The binder covers a mostly helical surface of a DUF1476 domain-containing protein from Bradyrhizobium sp. Along one target helix, exposed phenylalanines sit among glutamates and arginines, and beside it the end of another helix runs into a proline-containing loop. The binder, a 64-residue miniprotein, lays two helices across this surface.

Target sequence: MRDRAERYADNKARRHGTMTTLDKRENAFEAEFAHQEELKFRARERAVRNLAIWAAGRLGKAGDALDAYARDVVDADITSPAIDATIKRVAEVLAPHGIGEKEIRRMMDRLMSAADLELRSPGQPSS

Starting binder sequence: PSPEEEARAARRLERLLERYRAEGATEEDIQVMIRVYLHQLYQGGPPSEAVDEAERIYRRRRRR

Folding the sequences together gives this model.
């Protein structure tokens, strides 16, 4: 992993470097951007999947029905602007079971924290 | 996809995000575009098509 001083030196050379130097700096910035967004995406996707599995359990779903529900929740989250939309969608199906947005948000917060920790651990699966 | 293809797509996406922010896209719009892009990449799709899909989703949502 490149340290901060090395990235700063690369950026400072941008104005006076060769075409190859400019390409290296742009690629490093793009790689850092992609890395940060990739971690956020993976953590959110993992947390949403685990929320859906938990919710499916409360709905009495198992096997293929559980898998289908989890897939549907994750797919809908991809285009949801904020996590609030996903929480409300899950709350709509859990309301008859006495589980509201407040409990679901607490569960989601826990799952996000767990996902962030898991993704920073070496050797953890990336799915 | 090759590292060069991914780098070109990421660069193109960054320029699109910058342009759409200047045109009034909300941070929520930007985050949806990024998630769509990454979702397409993780499914093994070509990076250029992932950028196209992100833009298509944004334009569809903008028509509201």
């Amino acid at each position: 992993m490149r340290d901060r001083a090395e990235r700063y030196a690369d950026n400072k050379a941008r104005r006076h470097g060769t075409m190859t130097t400019l390409d290296k700096r742009e690629n490093a910035f793009e790689a850092e951007f992609a890395h940060q967004e990739e971690l956020k995406f993976r953590a959110r996707e993992r947390a949403v999947r685990n929320l859906a599995i938990w919710a499916a359990g409360r709905l009495g779903k198992a096997g293929d029905a559980l898998d289908a529900y989890a897939r549907d929740v994750v797919d809908a989250d991809i285009t949801s602007p904020a996590i609030d939309a996903t929480i409300k969608r899950v709350a709509e199906v859990l309301a008859p079971h006495g589980i509201g947005e407040k409990e679901i948000r607490r569960m989601m917060d826990r799952l996000m924290s767990a996902a962030d920790l898991e993704l920073r651990s070496p050797g953890q699966p990336s799915s | 996809p090759s590292p060069e293809e991914e780098a070109r797509a990421a660069r193109r996406l960054e320029r699109l995000l910058e342009r759409y922010r200047a045109e009034g896209a909300t941070e929520e719009d930007i985050q949806v575009m990024i998630r769509v892009y990454l979702h397409q990449l993780y499914q093994g799709g070509p990076p250029s098509e992932a950028v196209d899909e992100a833009e298509r989703i944004y334009r569809r949502r903008r028509r509201r």

All structures and changes in binding described here come from computation, not experiment. Each mutant is made from, and compared with, the baseline, meaning the best design so far.

## Mutant 1: E14L

E14L is predicted to be tolerated. Glu14, on the binder's first helix, lies against the target's Phe29 and Phe33, while leucine touches only Phe33. The binder's Arg11 also loses its salt bridge to the target's Glu26. A hydrocarbon side chain suits an aromatic neighbour, but the lost contacts may cancel that benefit. The baseline stays.

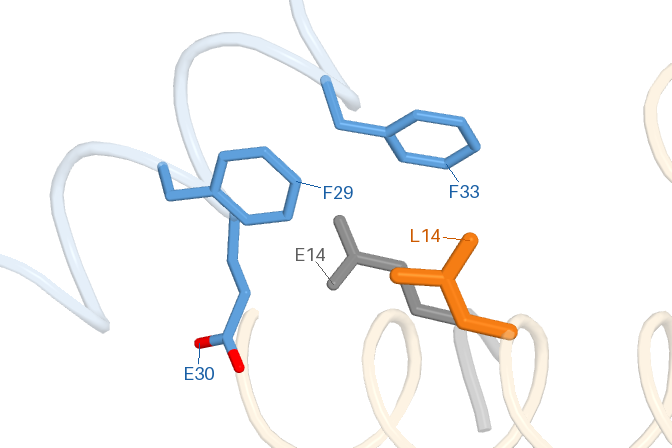
E14L beside the target's Phe29, Glu30 and Phe33, with the old side chain gray, the new one orange and target residues blue. Only one of the repeated predictions is pictured each time, with dashes for its possible hydrogen bonds; the text follows the consensus of the predictions, so the two can differ.

## Mutant 2: E14K

Reversing the charge with E14K leaves the ranking about level. Lysine keeps the contact with the target's Phe29 and trades Phe33 for Glu30, while the binder's Arg11 loses its salt bridges to both Glu26 and Glu30. A positive charge should suit this acidic stretch, but it may just compete with Arg11. Lysine is not adopted.

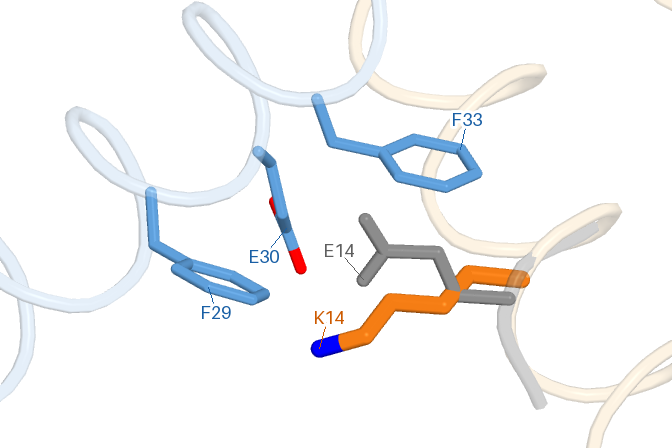
E14K with the target's Phe29, Glu30 and Phe33.

## Mutant 3: R35Y

R35Y ranks lower. Arg35, on the binder's second helix, rests against the target's Phe41 and Arg44 and hydrogen-bonds to the backbone of Ile78 and Ser80, tying two parts of the site together. With tyrosine, the binder cannot be placed reliably. A rigid ring with one hydroxyl probably cannot reproduce the bonds made by arginine's flexible, donor-rich tip.

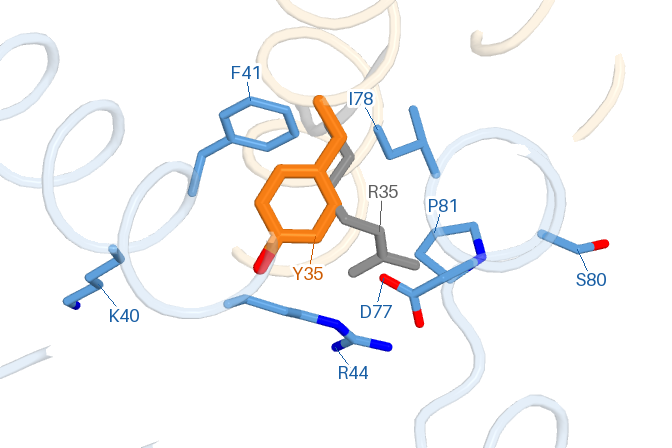
R35Y among target residues including Phe41, Arg44, Ile78 and Ser80.

## Mutant 4: R35L+Y42A

The pair R35L+Y42A is predicted to be damaging, and the binding arrangement becomes uncertain. Leucine has no side-chain donors for the target's backbone, and alanine removes the ring that the binder's Tyr42 sets against the target's Phe41. Either change, or both, could be responsible.

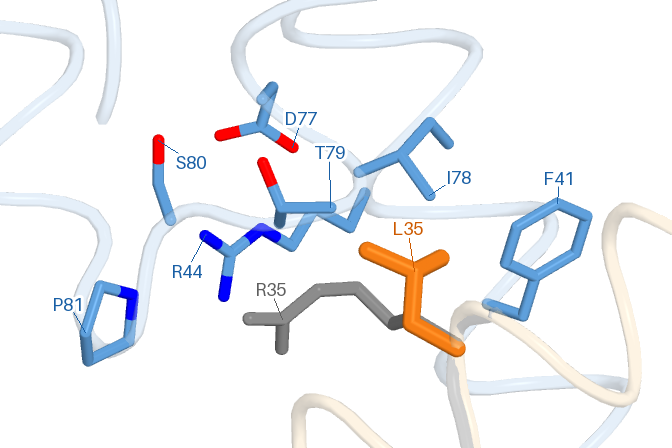
R35L laid onto the baseline's pose, near the target's Phe41, Arg44, Ile78 and Ser80.

## Mutant 5: R35D

R35D brings a predicted loss. The binder's Arg35 sits close to the like charge of the target's Arg44, so an acid might seem a natural fit, yet no dependable complex emerges. Aspartate is short and cannot donate hydrogen bonds to backbone carbonyls, which probably outweighs any attraction to Arg44.

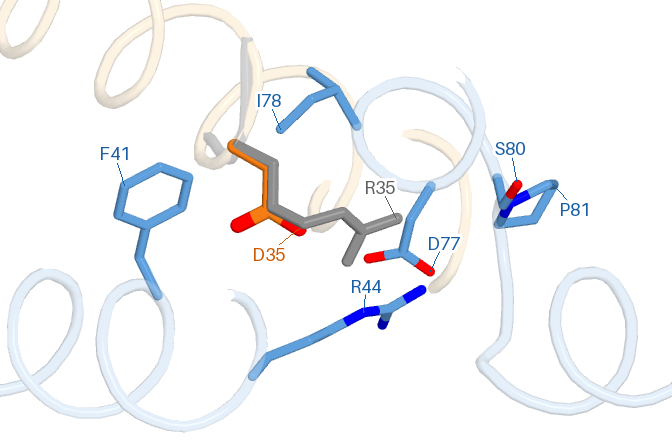
R35D superposed on the baseline's pose, with the target's Phe41, Arg44, Ile78 and Ser80.

## Mutant 6: R35E

R35E also ranks below the baseline, with no trustworthy placement. Glutamate reaches further than aspartate but is likewise an acceptor. The result suggests that arginine's bonds to the target's Ile78 and Ser80 are worth the repulsion from Arg44.

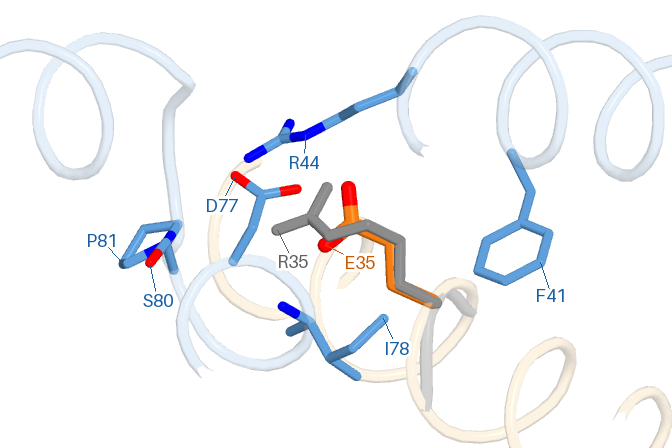
R35E laid onto the baseline's pose, facing the target's Phe41, Arg44, Ile78 and Ser80.

## Mutant 7: E28Y

E28Y is predicted to be damaging. Glu28, early in the binder's second helix, touches Pro81 in the target's loop. Aromatic rings often stack well on proline, but this mutant has no well-defined position on the target, and the original contact does not explain why.

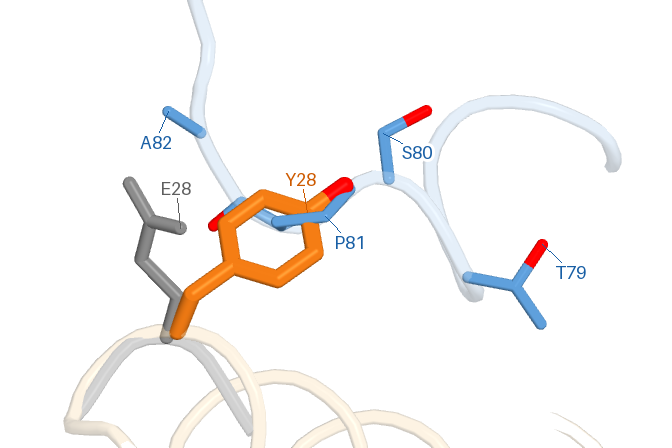
E28Y superposed on the baseline's pose, by the target's Thr79, Ser80, Pro81 and Ala82.

## Mutant 8: L38E

With L38E the design ranks lower and its docking becomes unreliable. The binder's Leu38 sits against the target's Glu37 and Phe41. Glutamate would take away hydrophobic surface and bring a negative charge near the target's Glu37 and Glu38, both plausible costs.

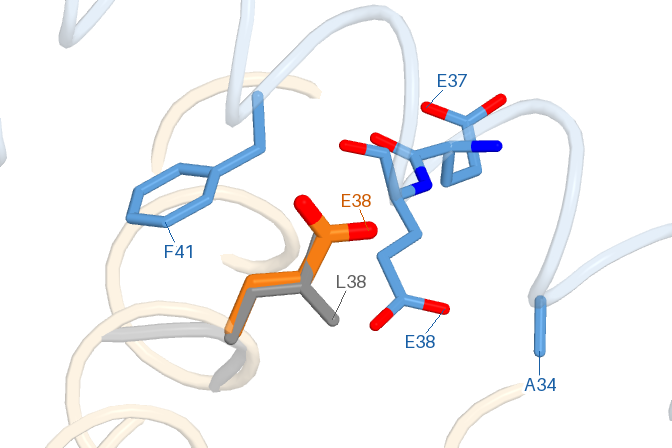
L38E laid onto the baseline's pose, with the target's Ala34, Glu37, Glu38 and Phe41.

## Mutant 9: V32R

A predicted loss follows V32R. Val32, on the binder's second helix, fits against the target's Thr79 and Pro81, whereas the arginine mutant cannot be positioned with confidence. A long, charged side chain may be hard to accommodate where a compact one meets the loop.

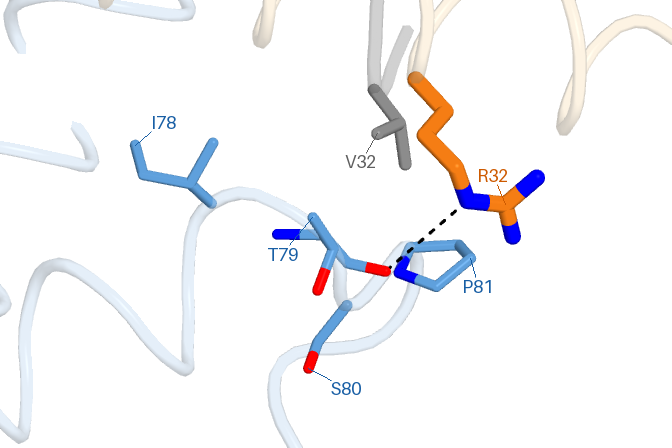
V32R next to the target's Ile78, Thr79, Ser80 and Pro81.

## Mutant 10: E14M+V36A

E14M+V36A ranks lower and leaves the complex poorly defined. Methionine replaces the binder's glutamate beside the target's Phe29 and Phe33, and alanine shortens Val36, which only grazes the target's Ile78 and Thr79. Since leucine and lysine are tolerated at position 14, V36A is a reasonable suspect, but neither substitution is tested alone.

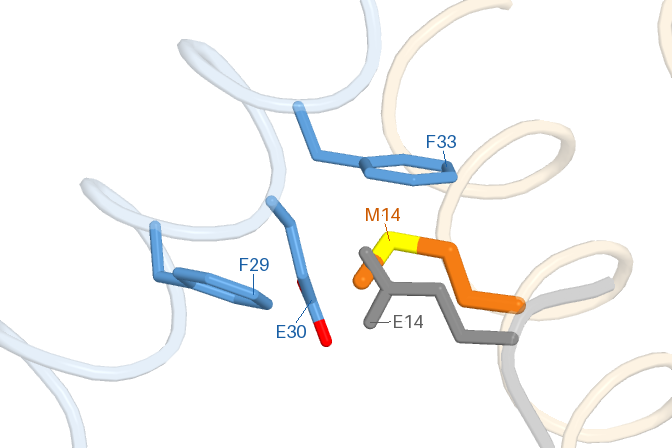
E14M with the target's Phe29, Glu30 and Phe33.

## Mutant 11: E14Q+L17E

Together, E14Q+L17E are predicted to be damaging, with no reliable binding mode. The binder's Glu14 and Leu17 both contact the target's Phe33. Glutamine is a mild change, while L17E puts a charge where hydrocarbon met the ring. That may be the greater cost, though the two effects cannot be separated.

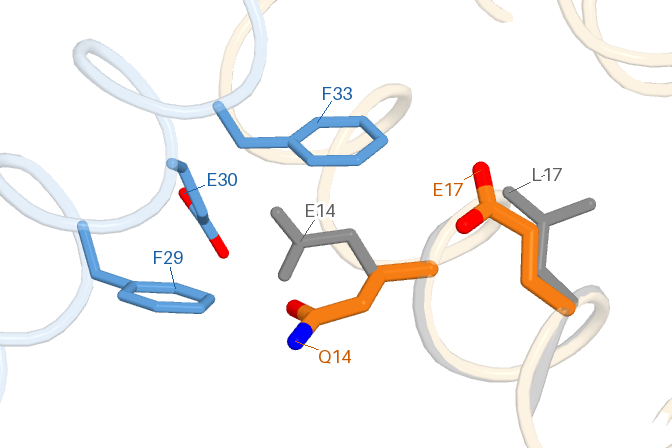
E14Q+L17E superposed on the baseline's pose, near the target's Phe29, Glu30 and Phe33.

## Mutant 12: L38F

L38F gives a large predicted gain. The binder's new phenylalanine keeps leucine's contacts with the target's Glu37 and Phe41 and extends to Glu38. The broader ring probably covers both Phe41 and the hydrocarbon stems of the glutamates without adding charge. The binder's Val32 loses touch with the target's Pro81, evidently an affordable cost. This mutant becomes the baseline.

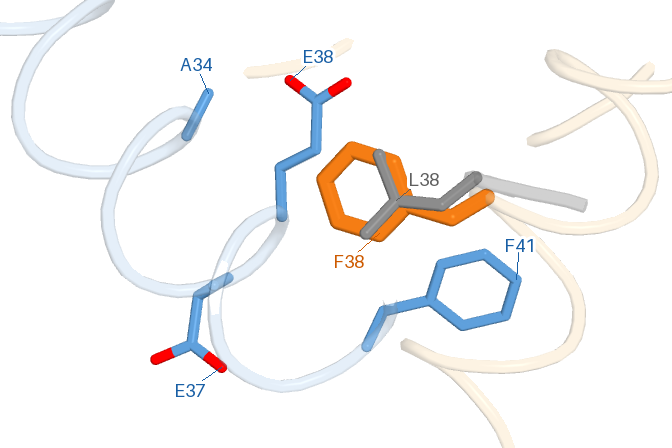
L38F against the target's Ala34, Glu37, Glu38 and Phe41.

## Mutant 13: R11Q

R11Q ranks below the new baseline. Arg11, on the binder's first helix, lies along the target's Glu30 and forms a salt bridge with it, while the shorter, neutral glutamine makes no lasting contact. The binder shifts, bringing its Val36 against the target's Ile78, but this apparently does not make up for the lost charge pair.

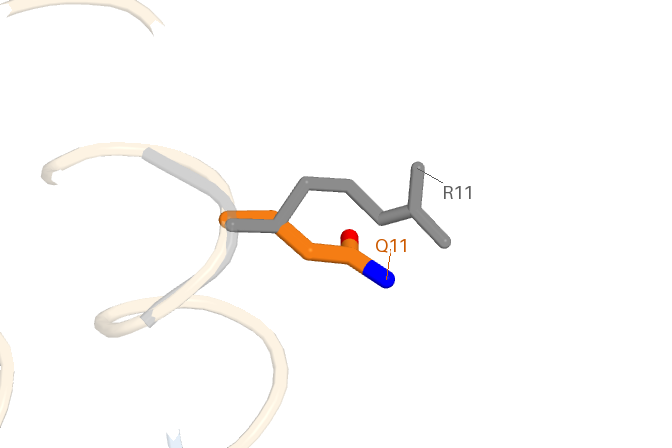
R11Q with the old binder laid onto the new pose, and no target residue close enough to be drawn.

## Mutant 14: R35M

R35M is predicted to be severely damaging. In the baseline, the binder's Arg35 contacts the target's Phe41, Arg44 and Ile78 and still bonds to the backbone of Ile78 and Ser80. Methionine mimics its long, flexible stem but lacks the donors, and no convincing complex results. As with the other replacements here, the missing hydrogen bonds are the likeliest cause.

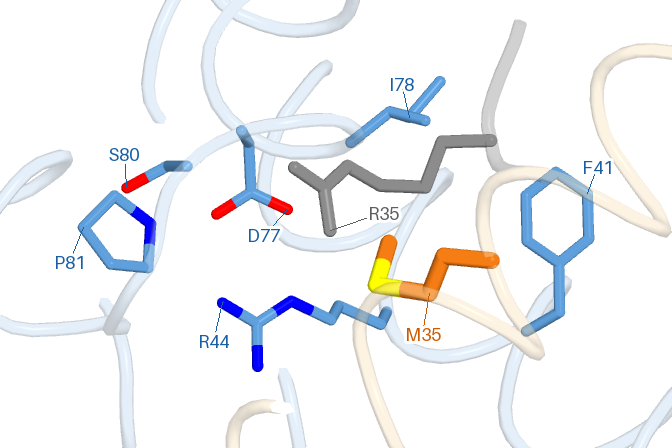
R35M among the target's Phe41, Arg44, Ile78 and Ser80.

## Mutant 15: A10I

A10I is predicted to be advantageous. Ala10, on the binder's first helix, hardly reaches the target's Ala34, whereas isoleucine settles against it. A small target side chain leaves room for a larger partner, and the branched hydrocarbon seems to fill that gap. The substitution joins L38F in the baseline.

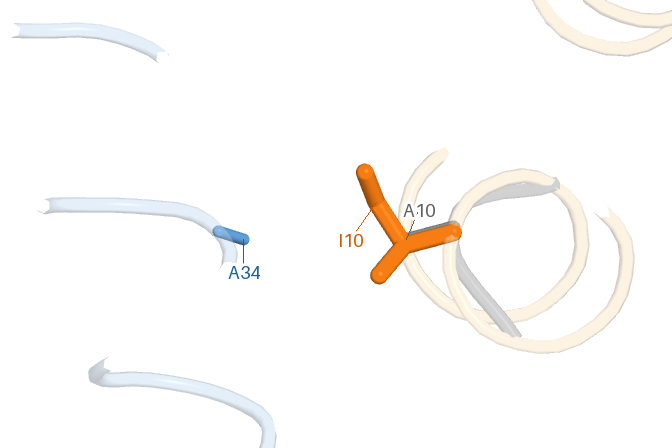
A10I by the target's Ala34, with the old binder laid onto the new pose.

## Mutant 16: F38R

F38R causes a large predicted loss. The binder's Phe38 covers the target's Glu37, Glu38 and Phe41. Arginine could in principle pair with either glutamate, yet the binder's placement becomes uncertain. With both charges now ranking lower at this position, the patch appears to favor nonpolar coverage despite its acidic residues.

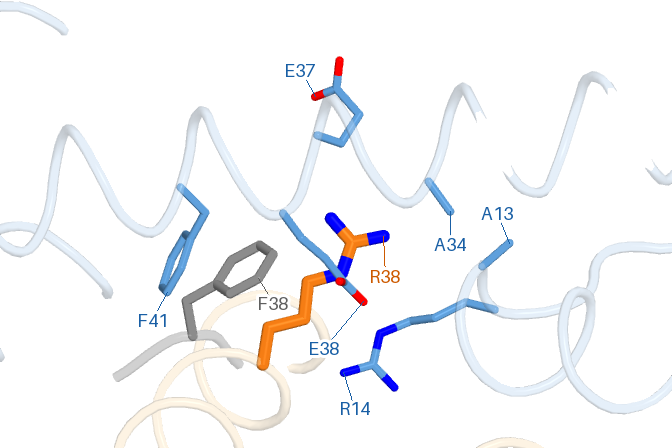
F38R with target residues including Glu37, Glu38 and Phe41.

## Mutant 17: E6V+E14I

E6V+E14I ranks higher. In the baseline, the binder's Glu14 touches the target's Phe33 but sits near the like charge of Glu30. Isoleucine removes that repulsion and contacts both residues, and the binder's Arg11 gains a hydrogen bond to the target's Asn27. Binder position 6 has no persistent target contact as either glutamate or valine.

The contacts point toward E14I, but E6V could act indirectly and neither is isolated. Charge removal may not be the whole story, since E14L is merely tolerated in the starting design. Both substitutions are carried forward.

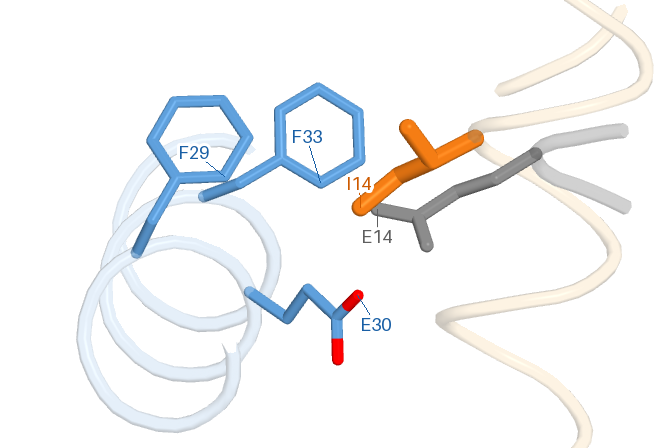
E14I against the target's Phe29, Glu30 and Phe33.

## Mutant 18: H39G

H39G ranks far lower and yields no dependable complex. His39, on the binder's second helix, lies against the target's Phe41 and Ile78. Glycine removes that bridging side chain and tends to destabilize helices, so both packing and fold may suffer. The baseline keeps histidine.

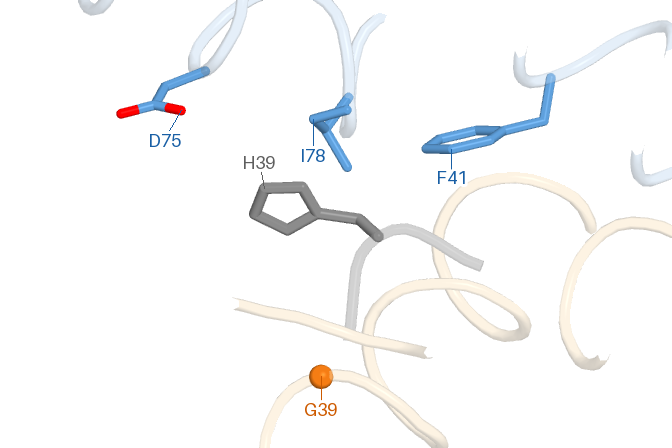
H39G laid onto the baseline's pose, with the target's Phe41, Asp75 and Ile78.

## What the target favors

The best design is mutant 17, which carries E6V+A10I+E14I+L38F. It ranks far above the starting design, and its interface is predicted with confidence.

Final binder sequence: PSPEEVARAIRRLIRLLERYRAEGATEEDIQVMIRVYFHQLYQGGPPSEAVDEAERIYRRRRRR

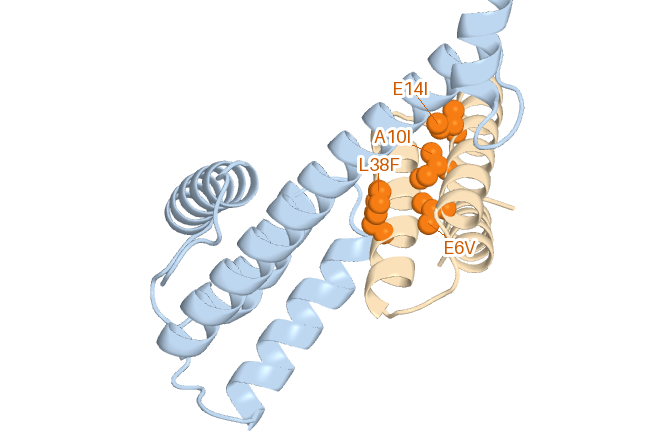
The final complex, with the target pale blue, the binder pale orange and side chains that differ from the start as orange spheres.

The predictions favor a binder whose second helix surrounds the target's Phe41. Position 38 does best with phenylalanine, Arg35 supplies hydrogen bonds to the backbone of Ile78 and Ser80, and His39 spans Phe41 and Ile78. Binder Tyr42 also meets Phe41, touches Arg42 and hydrogen-bonds to Glu38, though it is never changed alone. At the edges, the binder's Ile34 rests on Glu37, while Glu28 and the compact Val32 meet the loop at Pro81.

On the binder's first helix, the predictions favor arginine at position 11 to engage the target's Glu30 and Asn27, and a branched hydrophobic residue at 10 to reach Ala34. Position 14 is more permissive, and isoleucine there covers Glu30 and Phe33 in the best design.

They disfavor replacing the binder's Arg35 or neutralizing Arg11, and they weigh against a charge at 38, glycine at 39, arginine at 32 and tyrosine at 28. A nearby opposite charge on the target is a poor guide by itself, since modelled binding falls when it is pursued at the expense of backbone hydrogen bonds or aromatic packing.